A phenylalanine ringed by aliphatic side chains marks this site on the DUF3562 domain-containing protein from Mycobacteriaceae. In the starting design, an antibody Fv, loops from both VH and VL converged on it, while acidic VH residues met nearby arginines and a lysine on the target.

Target sequence: MPPRAGISEQTRIAEIERRLMEQFPGISIEVLDAAVREHHSRFQASPIRDFIPLLVEKRVRQELAEASLSHPVA

Starting design: VH: QITLKESGPTLVKPTQTLTLTCTFSGFSLSTVDIGVSWIRQPPGKALEWLASIFLDDEKANNPSLKSRLTVTKDTSKNQVVLTMTNMDPVDTATYYCARTEVDEDLTVRITIWGQGTLVTVSS VL: DIQMTQSPSSLSTSVGDRVTITCRASQDIYNLLAWYQQKPGKAPKLLIYAADNLESGVASRFSGSGSGTDFTFTISSLQPEDVATYFCQQSPTITSTFGQGTKLEIK

Computed backbone of the complex, before any changes:
Amino acid sequence: MPPRAGISEQTRIAEIERRLMEQFPGISIEVLDAAVREHHSRFQASPIRDFIPLLVEKRVRQELAEASLSHPVA
Amino acid sequence: QITLKESGPTLVKPTQTLTLTCTFSGFSLSTVDIGVSWIRQPPGKALEWLASIFLDDEKANNPSLKSRLTVTKDTSKNQVVLTMTNMDPVDTATYYCARTEVDEDLTVRITIWGQGTLVTVSS
Amino acid sequence: DIQMTQSPSSLSTSVGDRVTITCRASQDIYNLLAWYQQKPGKAPKLLIYAADNLESGVASRFSGSGSGTDFTFTISSLQPEDVATYFCQQSPTITSTFGQGTKLEIK
């Protein structure tokens, strides 16, 4: 996610979580929140913040897509 | 082979709205870390970043031009569209679209550029 | 907004010479600086990213160094095909800015 003027990193992360919940409706909010928090925490020490939400979204989407593909049909 | 190509009018009059289309092949906007950027270059002058757009319609516009710029995409056609209002002779430039990547190291790379299209703003 | 000051603005030198171009950022950009080559009438080509990483397919005579605010681009032995304008670019923020460019010519 590229940064928008006046939008906090926390707000951008929340927007990502909301979109991912809509795009992966079979995932509970607790599982999604844990995935987002885990990937976000990897960047805690970084002084460069503008692209962190974008990379968090990338990692979470990959994780969720793999989980969705591994669920049995039926 | 990744390619991008800019298309649109090459001559516009002052106050008119410019619409440019970037058509690309060899990649799609399928991951959040790949985007398309618009960059312009007035004749003999420095490059100026205009706008970028990524997978989830998140956009960033050059703050000095923000109210004049709109960027949209049509992922089914591999196209990105730049609209720039109230054109002025100072906006005469070669306009490029380019594939943009954000790496895990937080590095932004503008990796593949289109050939560019010269847009002249004149009465 | 981060300003990039590039020097020299133009440079004329001989084939085989070492070329050095510098960029200075108005604030700390860590190592997030790229160098581009632009030949007349052509689109820019990425040469160096993250200050000192050579992009794939780029000749080894090109190199970069620096961190923080002061960055250097070097051509170890100038070749005729290196006649171009060279630009630096910073991107610690999405609002990327470019240096004014250095026009490199052969004497």
């Amino acid at each position: 996610m590229p940064p928008r003027a006046g939008i906090s990193e926390q707000t951008r992360i929340a927007e990502i979580e909301r979109r991912l919940m809509e795009q992966f409706p079979g995932i509970s909010i607790e599982v999604l929140d844990a995935a987002v928090r885990e990937h976000h925490s990897r960047f805690q020490a970084s002084p460069i913040r503008d692209f962190i939400p974008l990379l968090v979204e990338k990692r979470v989407r990959q994780e969720l897509a793999e989980a969705s593909l591994s669920h049995p049909v039926a | 082979q990744i390619t991008l190509k800019e298309s649109g009018p090459t001559l516009v009059k002052p106050t008119q709205t410019l619409t440019l289309t970037c058509t690309f092949s060899g990649f799609s906007l399928s991951t959040v870390d790949i985007g398309v950027s618009w960059i312009r270059q007035p004749p003999g002058k420095a490059l100026e970043w205009l706008a970028s757009i990524f997978l989830d319609d998140e956009k960033a516009n050059n703050p000095s031009l923000k109210s004049r710029l709109t960027v949209t995409k049509d992922t089914s056609k591999n196209q990105v569209v730049l609209t720039m209002t109230n054109m002025d002779p100072v906006d005469t430039a070669t306009y490029y679209c380019a594939r943009t990547e954000v790496d895990e190291d937080l590095t932004v790379r503008i990796t593949i550029w289109g050939q560019g299209t010269l847009v002249t703003v004149s009465s | 907004d981060i300003q990039m000051t590039q020097s020299p603005s133009s440079l004329s030198t001989s084939v085989g010479d070492r070329v050095t171009i510098t960029c200075r950022a108005s604030q700390d950009i860590y190592n997030l600086l790229a160098w581009y080559q632009q030949k007349p009438g052509k689109a820019p080509k990425l040469l160096i990213y993250a200050a000192d990483n050579l992009e794939s397919g780029v000749a080894s005579r090109f190199s970069g160094s620096g961190s923080g605010t002061d960055f250097t681009f070097t051509i170890s032995s100038l070749q005729p095909e290196d006649v171009a304008t060279y630009f630096c670019q910073q991107s610690p923020t999405i609002t990327s800015t470019f240096g004014q460019g250095t026009k490199l010519e052969i004497k």

All structures, and all judgments of whether a mutation raised, lowered or preserved binding, were computed rather than measured. Each round altered the template, meaning the best design up to that point. Numbering runs sequentially along each chain; binder residues are labelled VH or VL, and unlabelled numbered residues belong to the target.

## Round 1: VH Glu58→Ile

VH Glu58, in CDR-H2, lay against Pro2 and formed salt bridges with Arg4 and Arg19. The isoleucine variant's predicted affinity sank below the template's. It could not be placed reliably on the target, so its contacts are unknown. Isoleucine may have surrendered the polar interactions without supplying anything in return.

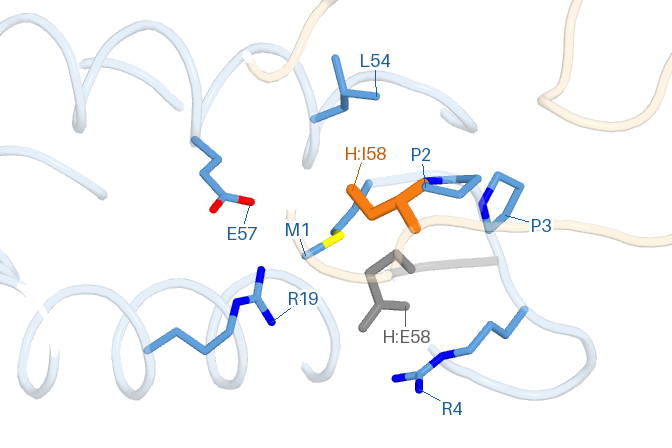
VH Glu58→Ile laid onto the template's pose, with the old side chain gray, the new one orange, and target residues including Pro2, Arg4 and Arg19 blue. Only one of the repeated predictions is pictured each time, with dashes for its possible hydrogen bonds; the text counts only contacts that most of the models share.

## Round 2: VH Asp56→Phe

VH Asp56, also in CDR-H2, touched Met1 and paired with Arg19 and Arg61, but sat close to the like charge of Glu57. In the models, the phenylalanine variant behaved as an improved binder, and it became the template. The ring rested against Arg19, Glu57 and Arg61. Relief of the repulsion, together with packing along these long side chains, probably outweighed the lost salt bridges.

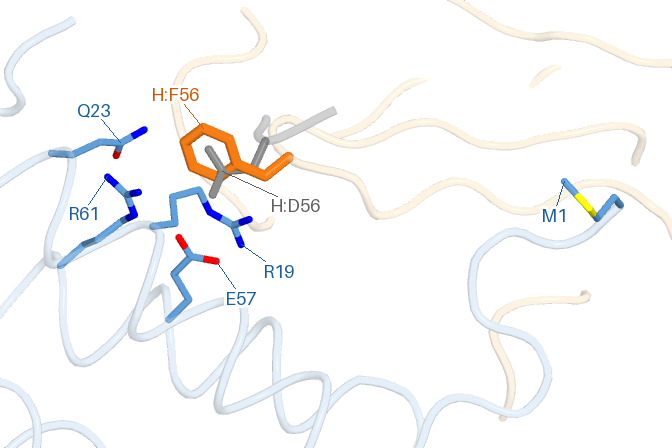
VH Asp56→Phe among target Arg19, Glu57 and Arg61.

## Round 3: VH Asp103→Ser

VH Asp103, in CDR-H3, only grazed Leu55. The serine variant was computationally annotated as affinity-preserving, and the template stood. Serine was just as peripheral, which likely explains why the charge mattered little. Elsewhere, VL Ile94 lost its contact with Phe51.

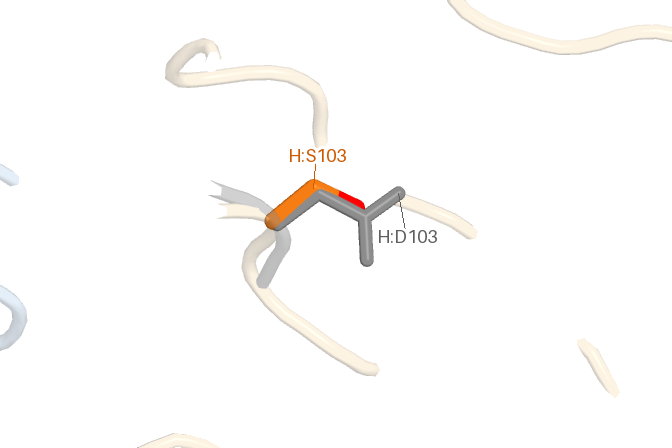
VH Asp103→Ser, with no target residue near enough to be drawn.

## Round 4: VH Glu58→Tyr

In the current template, VH Glu58 held only its salt bridge to Arg4. The tyrosine variant's predicted affinity rose above the template's, and the mutation was carried forward. Tyrosine lay against Arg12, Pro53 and Leu54 and hydrogen-bonded to the Asp50 backbone, although VH Val102 lost contact with Leu54. Unlike isoleucine, it offers a broad ring tipped with a hydroxyl, which apparently more than repaid the lost charge.

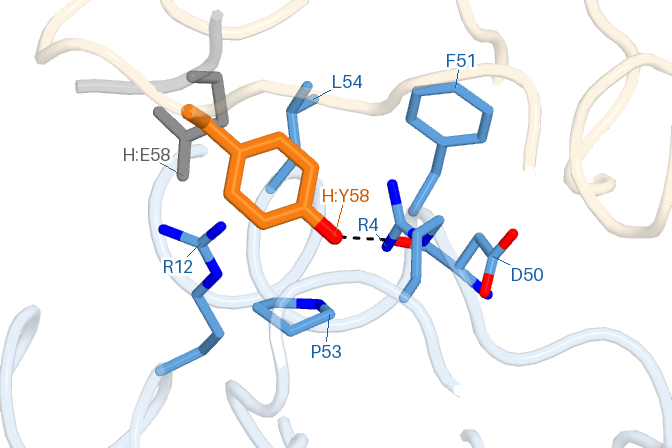
VH Glu58→Tyr with target Arg4, Arg12, Asp50, Pro53 and Leu54.

## Round 5: VH Asp33→Val

VH Asp33, in CDR-H1, leaned on Lys58 and formed a salt bridge with it. The valine variant was modelled as a binder equivalent to the template and was not retained. Valine touched Leu54 and Lys58, so nonpolar contact may have offset the missing ion pair. Elsewhere, VL Pro92 met Ile48 and VL Ile94 met Asp50, while VH Glu104 stopped packing against Arg59.

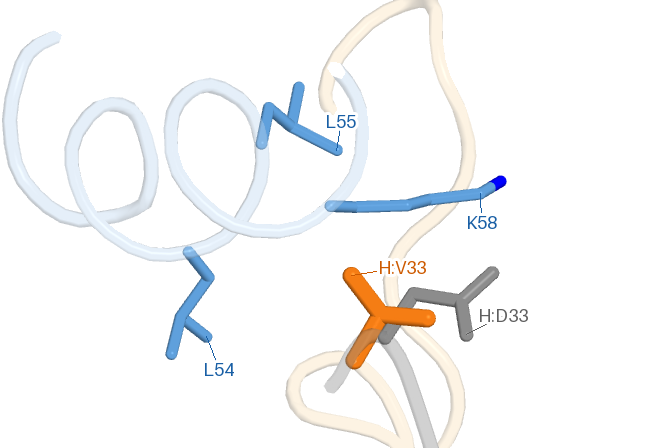
VH Asp33→Val beside target Leu54, Leu55 and Lys58.

## Round 6: VL Pro92→Phe

VL Pro92, in CDR-L3, made only glancing contact with Asp50. The prediction marked the phenylalanine variant as affinity-enhancing, and it became the template. The ring reached Pro47 and Ile48, and VL Ile94 gained contact with Asp50. Covering this nonpolar stretch of target loop is the likely benefit, though removing proline may also have let CDR-L3 settle differently.

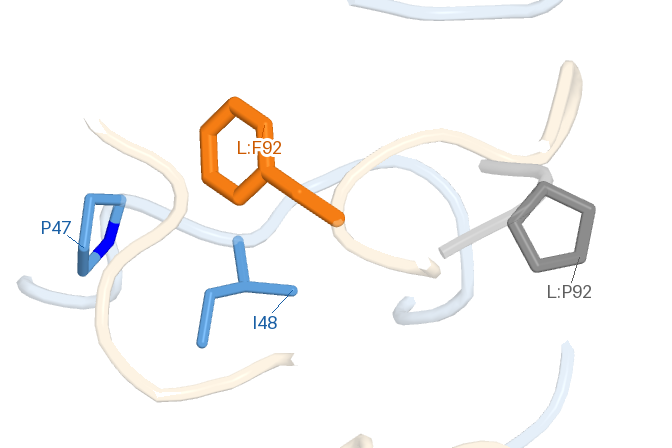
VL Pro92→Phe near target Pro47 and Ile48, with the old binder laid onto the new pose.

## Round 7: VH Ala60→Ile

VH Ala60, in CDR-H2, had no consistent contact with the target. The isoleucine variant's computed affinity fell below the template's, so alanine stayed. Isoleucine did reach Phe51, and that added contact does not explain the decline. One possibility is that the branched side chain crowded an area already occupied by other binder residues.

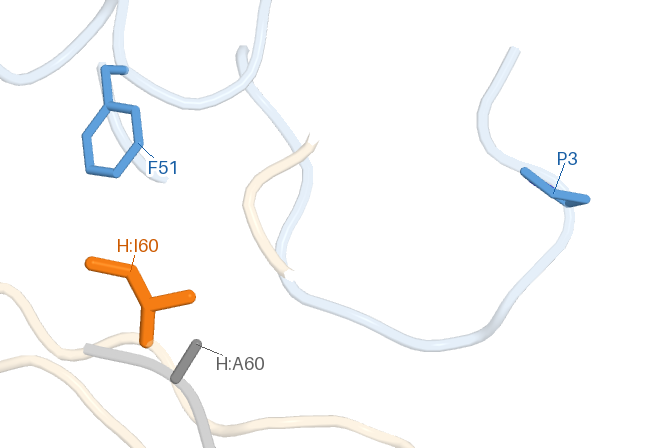
VH Ala60→Ile with target Pro3 and Phe51.

## Round 8: VH Glu104→Asp

VH Glu104, in CDR-H3, formed a salt bridge with Lys58. In the calculations, the aspartate variant bound much like the template, which was kept. The shorter acid still paired with Lys58 and added a backbone hydrogen bond to Arg59. This basic edge of the site seemed to accept a carboxylate at either length.

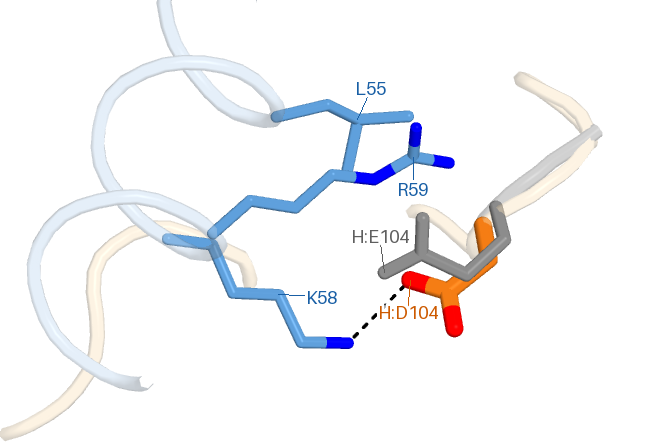
VH Glu104→Asp beside target Leu55, Lys58 and Arg59.

## Round 9: VL Ile94→Tyr

VL Ile94, in CDR-L3, nestled against Asp50 and Phe51, with its backbone hydrogen-bonded to Asp50. The tyrosine variant was predicted to be affinity-lowering and was set aside. Tyrosine kept those interactions and also touched Pro3, so no lost contact accounts for the result. A large, flat ring may simply have fitted this space less well.

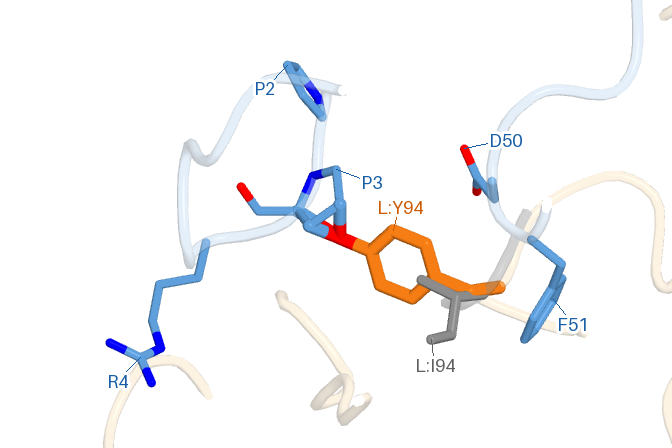
VL Ile94→Tyr near target Pro3, Asp50 and Phe51.

## Round 10: VL Ile94→Val

The same VL Ile94, resting on Asp50 and Phe51, was next shortened by one carbon. The valine variant's expected affinity dropped below the template's, and isoleucine remained. Valine preserved both contacts and the backbone hydrogen bond, while VH Tyr58 picked up Phe51. With a larger and a smaller residue both disfavored, the position probably depends on a close steric fit.

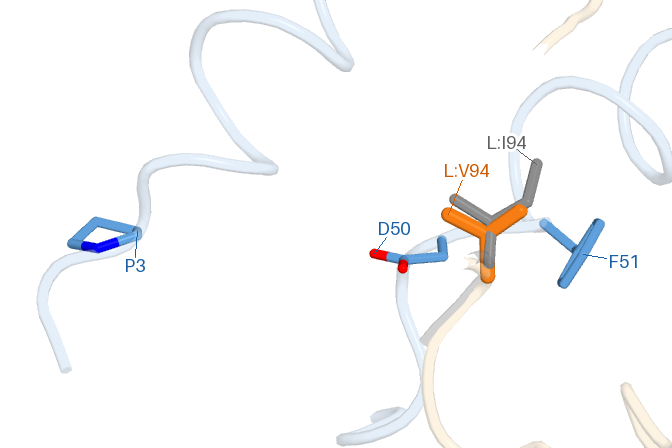
VL Ile94→Val with target Pro3, Asp50 and Phe51.

## Round 11: VL Thr93→Lys

VL Thr93, in CDR-L3, only brushed Met1, Asp50 and Phe51. The lysine variant behaved in the models as the template's equal and was not adopted. Lysine skimmed Asp50 and Phe51 without forming a salt bridge, and VL Phe92 lost contact with Pro47. Merely placing a positive charge near an acid appeared to bring no benefit.

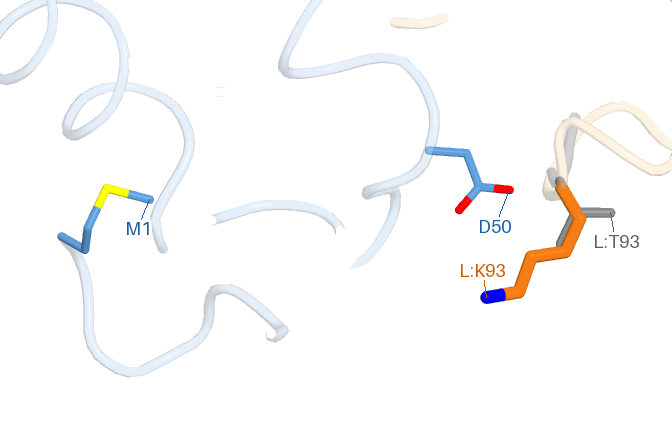
VL Thr93→Lys near target Met1 and Asp50.

## Round 12: VL Thr93→Ser

Serine was then tried in place of VL Thr93 and its faint contacts with Met1, Asp50 and Phe51. The calculation classed the variant as affinity-preserving, leaving the template unchanged. Serine formed a hydrogen bond to Asp50. If exposed to solvent, such a bond would largely replace one to water, which could explain the lack of gain.

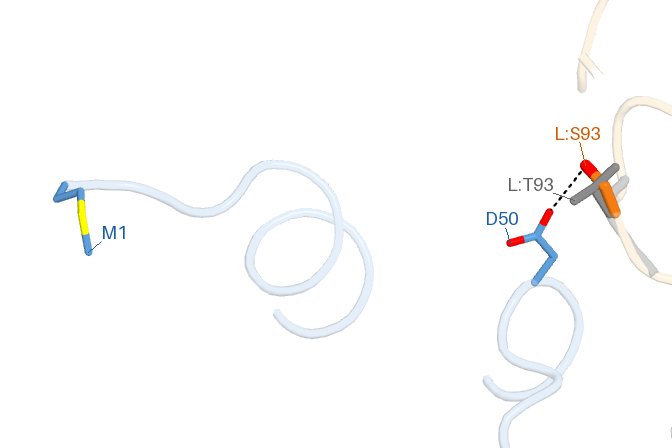
VL Thr93→Ser beside target Met1 and Asp50.

## Round 13: VL Leu32→Tyr

VL Leu32, in CDR-L1, sat against Ile48. The tyrosine variant's predicted affinity climbed above the template's, making it the new template. Tyrosine also touched Ile48, while contacts lapsed between VH Val32 and Leu54 and between VH Phe54 and Phe51. These changes do not explain the gain, though a more polar residue may have suited the border of the nonpolar patch.

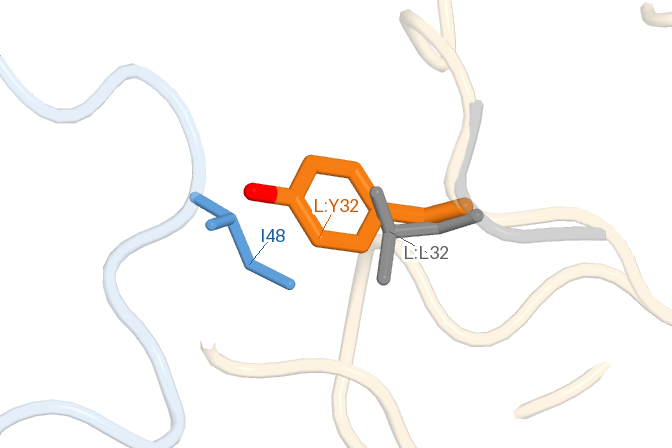
VL Leu32→Tyr against target Ile48.

## Round 14: VL Tyr30→Gly

VL Tyr30, in CDR-L1, lay on Pro47. The glycine variant was modelled as a compromised binder and was dropped. Glycine made no lasting target contact, and VH Val102 lost Leu55, although VH Phe54 regained Phe51. Aromatic rings pack well on proline, so losing that pairing was the likely cost, perhaps compounded by a more flexible loop.

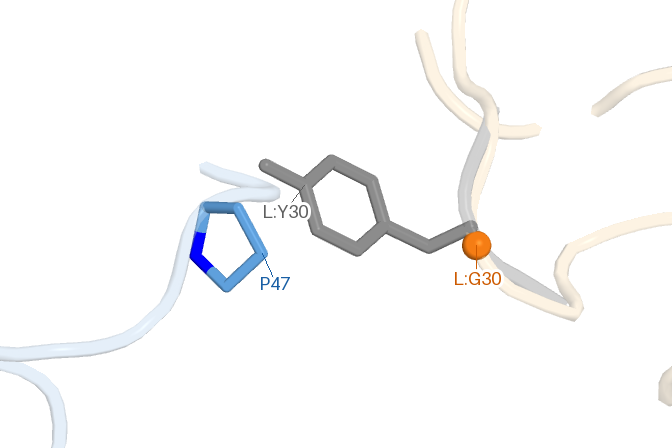
VL Tyr30→Gly with target Pro47.

## Round 15: VL Tyr32→Thr

The recently introduced VL Tyr32 contacted Ile48. The threonine variant was annotated as affinity-preserving in the prediction, and tyrosine stayed. Threonine still reached Ile48, and the contacts of VH Val32 with Leu54 and VH Phe54 with Phe51 returned. A ring therefore seemed unnecessary here. Both residues carry a hydroxyl that leucine lacks, but neither showed a hydrogen bond to the target, so polarity remains a tentative explanation.

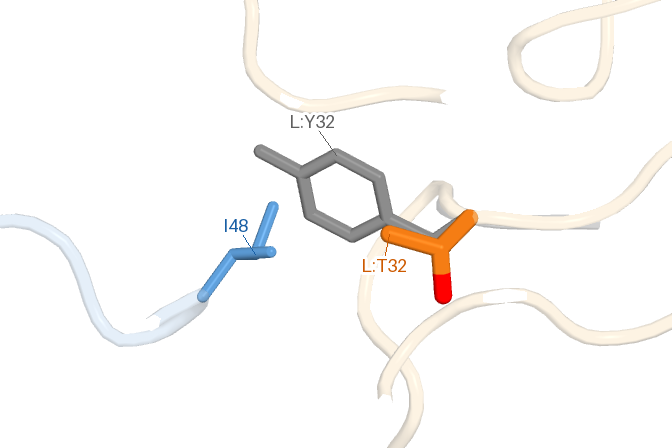
VL Tyr32→Thr beside target Ile48.

## Round 16: VL Tyr30→Phe

This mutation removed only the hydroxyl from VL Tyr30, the partner of Pro47. The phenylalanine variant's computed affinity stayed level with the template's, and tyrosine was kept. Phenylalanine maintained the Pro47 contact. Taken with the glycine result, this suggests that the ring did the work and the hydroxyl was dispensable.

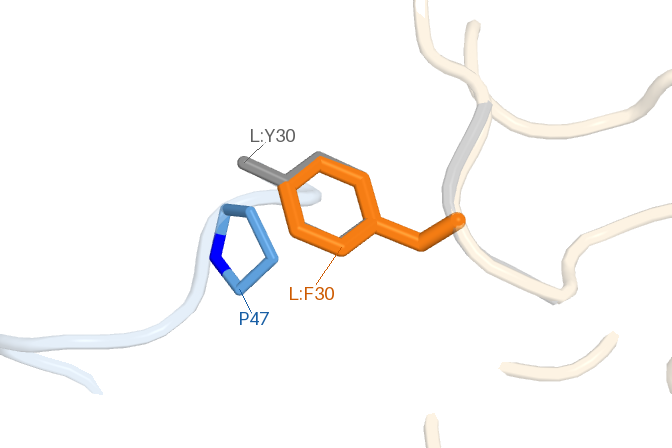
VL Tyr30→Phe against target Pro47.

## The resulting design and the site's preferences

The best design combined VH Asp56→Phe + VH Glu58→Tyr + VL Pro92→Phe + VL Leu32→Tyr. Its predicted binding ranked far above that of the start, and its interface was modelled with confidence.

Final design: VH: QITLKESGPTLVKPTQTLTLTCTFSGFSLSTVDIGVSWIRQPPGKALEWLASIFLFDYKANNPSLKSRLTVTKDTSKNQVVLTMTNMDPVDTATYYCARTEVDEDLTVRITIWGQGTLVTVSS VL: DIQMTQSPSSLSTSVGDRVTITCRASQDIYNYLAWYQQKPGKAPKLLIYAADNLESGVASRFSGSGSGTDFTFTISSLQPEDVATYFCQQSFTITSTFGQGTKLEIK

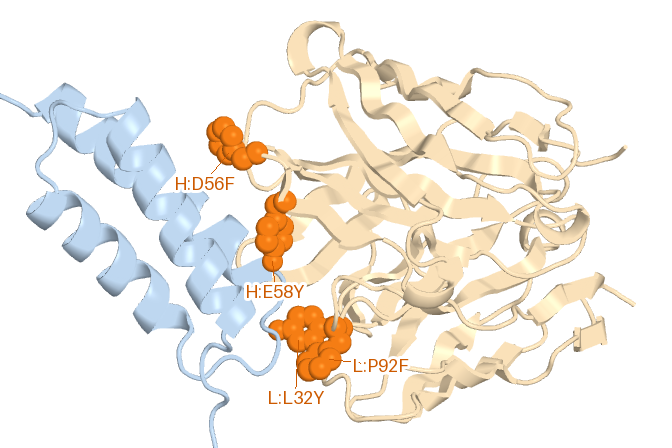
The whole final complex, with the target pale blue, the binder pale orange and the side chains that differ from the start as orange spheres.

The predictions favor a binder that covers the target's nonpolar center and surrounds it with aromatic rings. In the final model, VH Val102, VH Leu106, VH Val108 and VL Ile94 enclosed Phe51, with VH Leu106 also reaching Phe43, Ile48, Ile52 and Leu55. Of these binder positions, only VL 94 was varied, and it preferred isoleucine to both valine and tyrosine. VH Phe54 on Leu54 and VH Val32 on Glu57 and Lys58 also went untested.

On one flank, the models favor phenylalanine at VH 56 against the mixed charges of Arg19, Glu57 and Arg61, and tyrosine at VH 58, where it can both pack and bond to the Asp50 backbone. On the other, they favor rings at VL 30 and VL 92 over the Pro47 and Ile48 loop, with tyrosine or threonine at VL 32. Acids at VH 33 and VH 104 complement the Lys58 and Arg59 edge, although valine served equally at the former. VH 103 and VL 93 tolerated the polar replacements tried.

The predictions argue against isoleucine at VH 58 or VH 60, glycine at VL 30, and resizing VL Ile94. An extra contact or hydrogen bond alone was no reliable sign of better predicted binding.